# Reading a minibinder's interface, mutation by mutation

A lysine stands on a strand of the target, its long, positively charged side chain sharing the site with leucines, a methionine and other lysines. The target is a group-specific protein from Bacillota, possibly just one domain of it, and the binder is a helical miniprotein of 68 residues.

Target sequence: MFYIQSLILRPNKKINDLSILKNNIDDYFVPLSNIEGLKNIKPQLDSYYLSGAIILKYGEKVLLDVTMWDLVDQLWAYFLNLIEEANETGESETYFPDQPLLLKMKSISNDMLLFQIGQQQKVLLPKLDFFESLLKNARSFFETMNFVLEENCDYEYELNKIDELQTKIKCM

Starting binder: MSKFLSVDAFLEAMLKAYEEKKGESAEKLLDLIERFADERPDISKDGSKESQERLERFQEEFLAILAQ

Predicted structure:
């Protein structure tokens, strides 16, 4: 069971202490579901340096949290590339856009994927469910940000890629 | 019949055991699964004695983890 949430960093917030973020999420971030909140901060957002976070959980395991904040639109785009390469060749890897944190996917079987975050955290995941959950939430992210940011952004390429990938991962 | 599993049956056995284990045993199984997946192309490449001995060593390690 996957839980995925996208968050946008509030403008003019500096994160000086990662240890307090998990208990103060609303002080630093606006969740993607809060459309009015996103529109309120829009005039201060830099669409070229869009900071945010992805929360990713599988069952009780937290795979990504707010301490791994980064350029969140680029991070979602990187996940699309990871899915495509893992689906085509059986493995893929990249780093977060603005930090040396590894993301790696390796097919273990037709049904199972090894997902690695950084050097230490590895988890076996149901491959198709994971890819579908990531693509669904990536679509929600890019559609919402297109709506909120209007002329300041254009995620049509990413949305077309998601359509393409949703078809490709079901082949076989 | 062989005392050891085929490559495919072995992978399936490890994945099933991983679903049932927790804690240190699960961590050891995950490490073994990843190492086997990395070596699988070489192990499956030919029917050599060396390849079979590598497969058997992986299976002996698997059984040792299960015994704990």
């Amino acid at each position: 069971m996957f839980y995925i949430q996208s968050l946008i960093l509030r403008p003019n917030k500096k994160i000086n202490d990662l240890s307090i973020l998990k208990n103060n999420i609303d002080d630093y971030f606006v969740p993607l579901s809060n459309i009015e909140g996103l529109k309120n901060i829009k005039p201060q957002l830099d669409s070229y340096y869009l900071s945010g976070a992805i929360i990713l959980k599988y069952g009780e395991k937290v795979l990504l949290d707010v301490t791994m904040w980064d350029l969140v639109d680029q991070l979602w785009a990187y996940f699309l590339n990871l899915i495509e390469e893992a689906n085509e060749t059986g493995e893929s890897e990249t780093y977060f856009p603005d930090q040396p944190l590894l993301l790696k996917m390796k097919s273990i079987s037709n049904d199972m994927l090894l997902f690695q975050i950084g050097q230490q955290q590895k988890v076996l995941l149901p491959k198709l469910d994971f890819f579908e959950s990531l693509l669904k939430n990536a679509r929600s992210f890019f559609e919402t940000m297109n709506f909120v940011l209007e002329e300041n952004c254009d995620y049509e390429y990413e949305l077309n890629k998601i359509d393409e990938l949703q078809t490709k991962i079901k082949c076989m | 019949m062989s005392k050891f599993l085929s490559v495919d049956a072995f992978l399936e056995a490890m994945l099933k055991a991983y679903e049932e284990k927790k804690g240190e045993s699960a961590e050891k199984l995950l490490d073994l699964i990843e190492r086997f997946a990395d070596e699988r192309p070489d192990i499956s490449k030919d029917g050599s004695k060396e390849s079979q001995e590598r497969l058997e060593r992986f299976q002996e390690e698997f059984l040792a983890i299960l015994a704990q």

All structures and outcomes here come from computation, and none from experiment. Each round mutates the best design so far, called the parent sequence. At the outset, the model cannot place the binder on the target with confidence.

## Round 1: E12Q

Q: What does E12Q do to binding?

A: It strengthens predicted binding, and the variant becomes the parent sequence. The mutation removes a negative charge from the binder's helix 1, and the complex now has a credible pose. Q12 makes no lasting contact with the target, so contacts do not explain the gain.

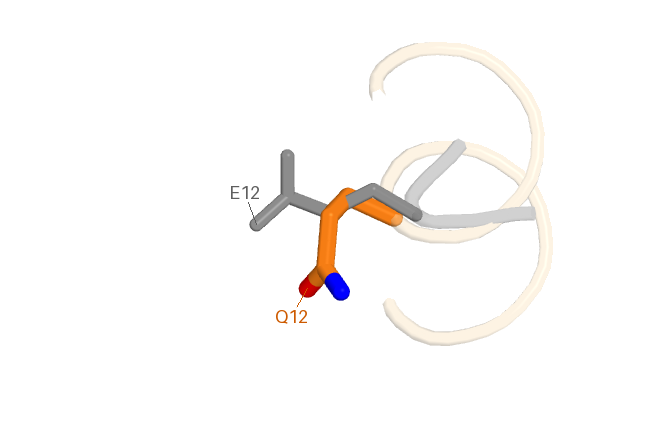
The binder's E12Q, with the old side chain in gray and the new in orange; target residues, blue in these close-ups, are too distant to appear. Throughout, dashed lines are the polar contacts of just the one model drawn; the description keeps to bonds found in a majority of the models.

## Round 2: E34Q and D38Q

Q: Would you expect E34Q with D38Q to destabilise the complex?

A: Yes, it is predicted to be greatly destabilised. On the binder's helix 2, E34 forms salt bridges with target K106 and K122 and rests against L114, while D38 also pairs with K106. Glutamine can hydrogen bond but has no charge, which probably explains why the pose becomes uncertain.

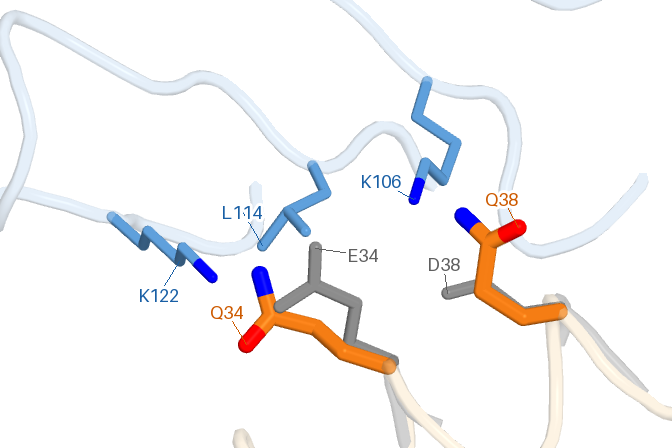
E34Q and D38Q laid onto the parent's pose, with target K106, L114 and K122.

## Round 3: I33M and D38E

Q: How does the I33M, D38E variant fare against the parent sequence?

A: It fares far worse in the prediction, with no reliable pose. I33, on helix 2, lies against target I108, and methionine replaces its branched shape with a flexible chain. D38E keeps the charge facing K106 but lengthens its reach. Either could be responsible.

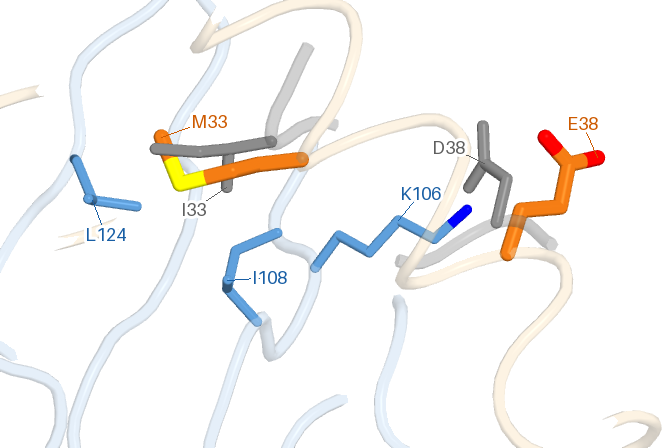
I33M and D38E, with target K106, I108 and L124.

## Round 4: D38E

Q: What does D38E alone do to binding?

A: It weakens predicted binding, and the pose is again uncertain. Charge is evidently not enough: the salt bridge to target K106 seems to suit the shorter aspartate. The drop is smaller than in round 3, suggesting that I33M adds harm there.

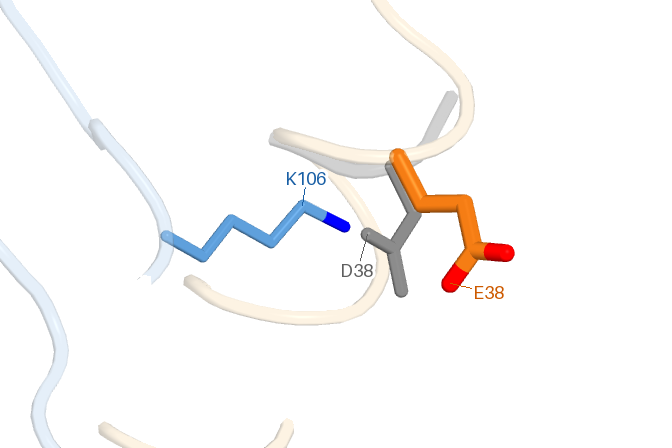
D38E, with target K106.

## Round 5: A37G

Q: Would you expect A37G to destabilise the complex?

A: Yes, severely, according to the model, which can no longer settle on a pose. The methyl group of binder A37 touches target I108. Glycine removes it and also tends to loosen a helix, so both packing and helix 2 itself may suffer.

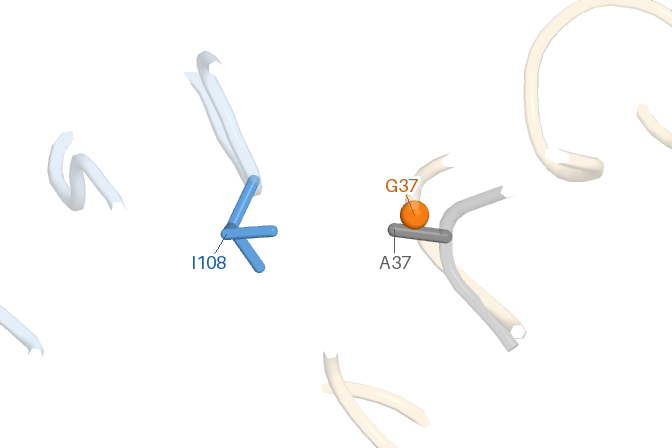
A37G, with target I108.

## Round 6: Y18L and I33W

Q: How does the variant with Y18L and I33W compare with the parent sequence?

A: Its predicted fit is far worse, and its placement is unresolved. Y18, on helix 1, leans on target L124, and I33 on I108. Leucine gives up the aromatic ring and hydroxyl, while tryptophan may crowd the space isoleucine fills. Their effects cannot be separated.

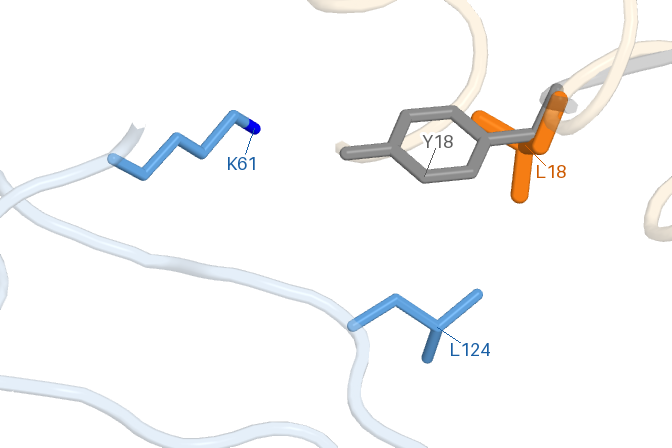
Y18L laid onto the parent's pose, with target K61 and L124.

## Round 7: L15M and L30S

Q: What do L15M and L30S do to binding?

A: They sharply weaken predicted binding, leaving no trustworthy pose. Binder L15 meets target M112, and L30 nestles among L114, K122 and L124. A small, polar serine is a poor filler for that greasy space, though the methionine may share the blame.

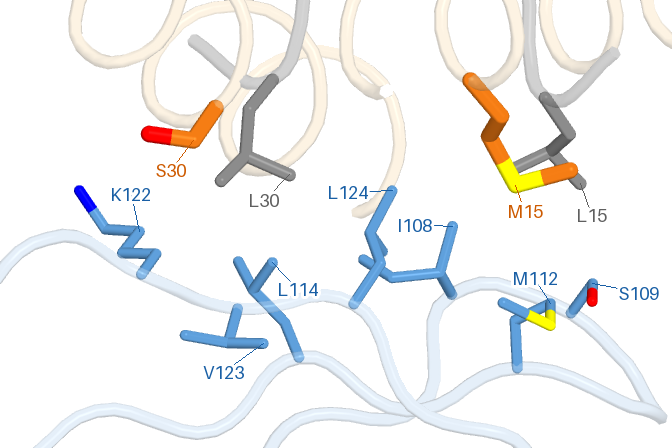
L15M and L30S, with target residues including M112, L114, K122 and L124.

## Round 8: E34Q

Q: Would you expect E34Q by itself to destabilise the complex?

A: Yes, the model finds it destabilised and its pose doubtful. Glutamine is about the size of glutamate, which points to the charge between target K106 and K122 as the thing that matters. Round 2 falls further, so D38 probably contributes too.

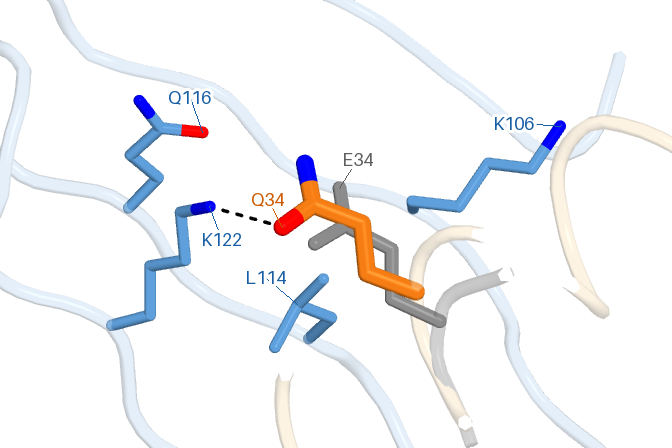
E34Q, with target K106, L114, Q116 and K122.

## Round 9: L15I

Q: How does L15I fare against the parent sequence?

A: It fares better in the model and is carried forward. Leucine reaches target M112, whereas isoleucine, branching nearer the backbone, reaches L124 as well. Binder Y18 gains a hydrogen bond to the L124 backbone, and L30 now touches V123. The new shape seems to seat the binder more snugly.

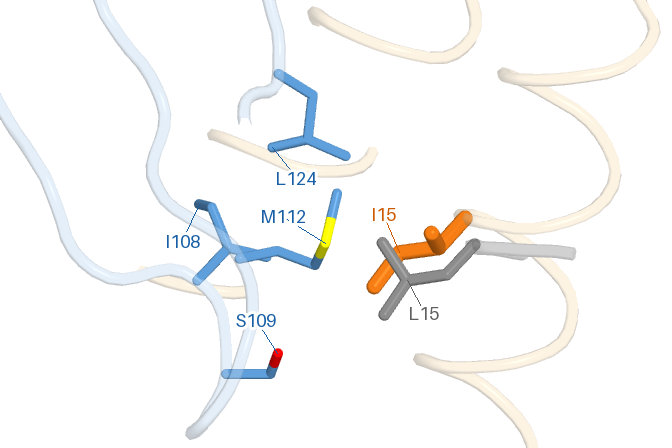
L15I, with target I108, S109, M112 and L124.

## Round 10: E34I

Q: What does E34I do to binding?

A: It greatly weakens predicted binding. Isoleucine keeps the contact with target L114 but cannot pair with K106 or K122. Binder Y18 also loses its backbone hydrogen bond, and L30 leaves L114 and V123, suggesting that the salt bridges steady the surrounding interface.

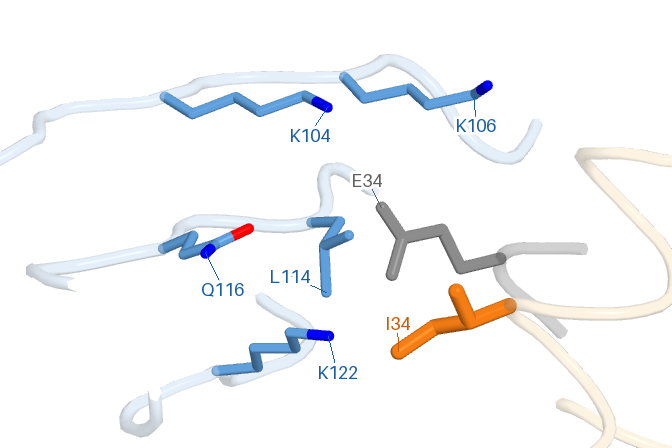
E34I, with target residues including K106, L114 and K122.

## Round 11: I33A and R40N

Q: Would you expect I33A with R40N to destabilise the complex?

A: Yes, the computed loss is large. On helix 2, A33 touches target L124 in place of I108, and N40 loses the arginine's glancing contact with I108. The binder shifts: E34 loses K106 and I15 loses L124. New contacts, including E19 with target Y58 and A37 with I108, do not compensate. Lost bulk at position 33 is a plausible cause, but it is not tested alone.

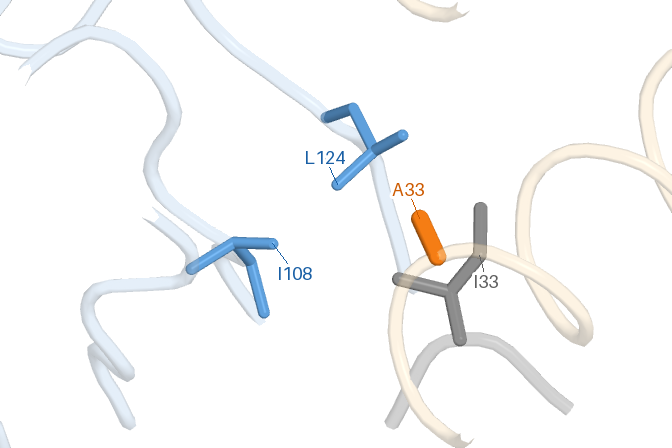
I33A, with target I108 and L124.

## Round 12: E19D and E34D

Q: How does the E19D, E34D variant compare with the parent sequence?

A: It is predicted to fare worse. D34 keeps the salt bridges to target K106 and K122 and the contact with L114, while D19, on helix 1, no longer grazes M112. Binder R40 gains a hydrogen bond to the I108 backbone, but Y18 loses its own to L124, and L30 slips off V123 and L124. Either shortened acid could be behind this.

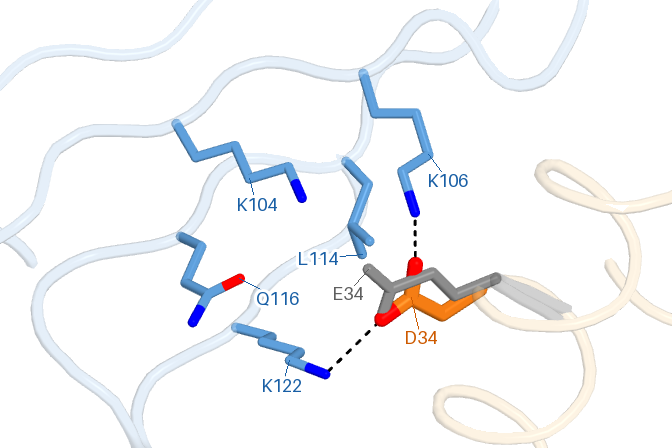
E34D, with target residues including K106, L114 and K122.

## Round 13: L30V and E34D

Q: What do L30V and E34D do to binding?

A: They strengthen predicted binding, and both join the parent sequence. V30 gives up target V123 but holds L114, K122 and L124. D34 retains its salt bridges, and binder D31 gains one with K122. Perhaps shortening these neighbours together lets helix 2 sit closer. E34D also appears in round 12, so its partner seems to matter.

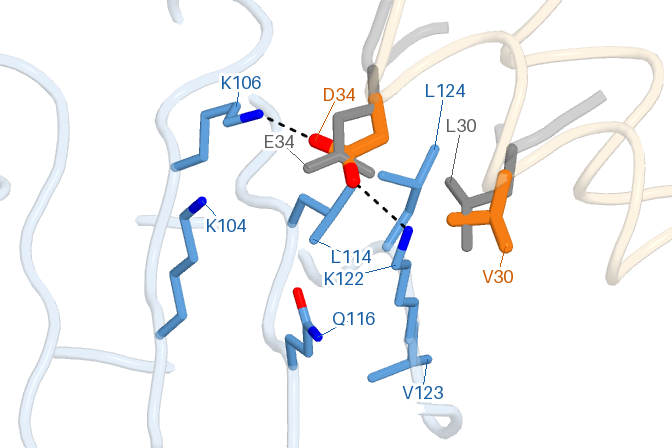
L30V and E34D, with target residues including K106, L114, K122 and L124.

## Round 14: D34V

Q: Would you expect D34V to destabilise the complex?

A: Yes, it is predicted to be much less stable. Valine still touches target L114, but the salt bridges to K106 and K122 vanish. Binder I15 loses L124, and V30 loses L114. As with isoleucine, a hydrophobic contact apparently cannot replace the charge.

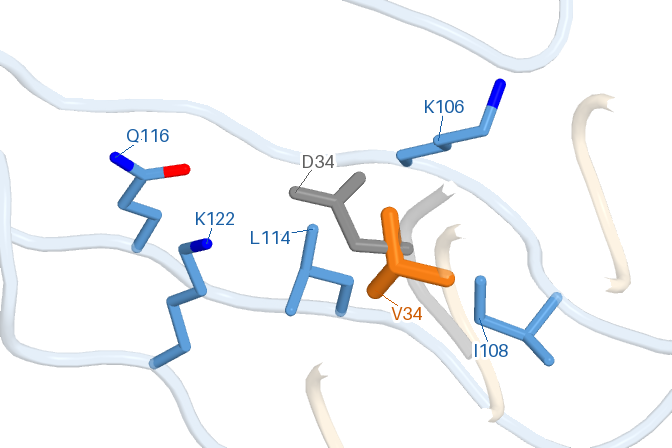
D34V, with target residues including K106, L114 and K122.

## Round 15: E24I and L66I

Q: How does the variant with E24I and L66I fare against the parent sequence?

A: It fares far worse in the prediction. Neither position 24, on helix 2, nor 66, on helix 3, has steady contact with the target before or after. Yet binder V30 loses L114 and D31 loses K122, while E27 newly meets target Q121. The effect looks indirect, and the contacts do not reveal its cause.

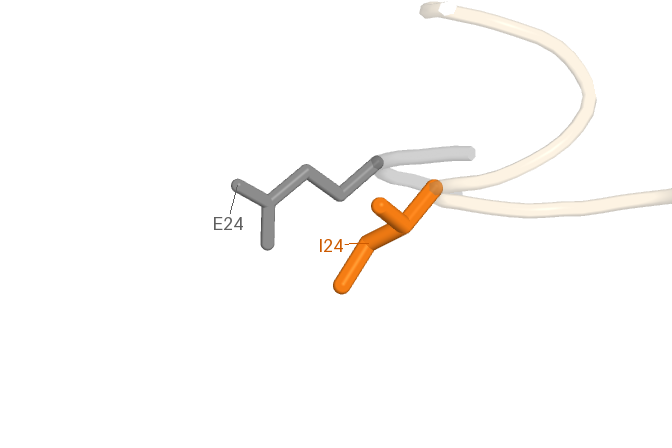
E24I, with no target residue near enough to draw.

## Round 16: A9E and E19F

Q: What do A9E and E19F do to binding?

A: They strengthen predicted binding, and both are kept. Position 9, on helix 1, stays clear of the target. E19 only brushes target M112, whereas F19 lays a hydrophobic ring against M112 and L124. That makes E19F the likelier contributor, although neither mutation is tried alone.

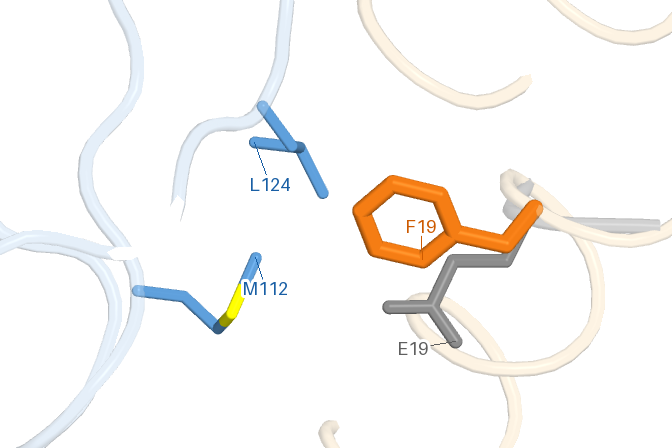
E19F, with target M112 and L124.

## The resulting design

The best design overall carries A9E, E12Q, L15I, E19F, L30V and E34D. It is predicted to bind far better than the start, with a confidently modelled interface.

Final binder: MSKFLSVDEFLQAMIKAYFEKKGESAEKLVDLIDRFADERPDISKDGSKESQERLERFQEEFLAILAQ

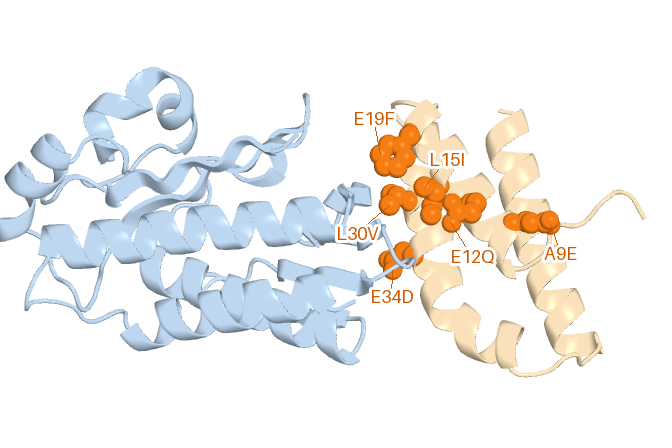
The final complex, with the target in pale blue, the binder in pale orange and the side chains that differ from the start as orange spheres.

## What this target wants

The predictions favor acids on the binder's helix 2, facing the target's lysines. Position 34 needs a negative charge between K106 and K122, and D31 adds a salt bridge to K122. Position 38 prefers aspartate to glutamate for pairing with K106, even with the like-charged target E91 nearby.

Next to these, the predictions favor well-fitted hydrophobic side chains: binder L11 and I33 against target I108, I15 and F19 against M112 and L124, and V30 against L114, K122 and L124. Binder Y18 both rests on L124 and hydrogen bonds to its backbone and to K61.

The predictions argue against an uncharged residue at 34 and glycine at 37. Serine at 30, leucine at 18, and alanine, methionine or tryptophan at 33 also look risky, though each is seen only alongside another mutation. Even positions away from the target can change the modelled outcome in either direction.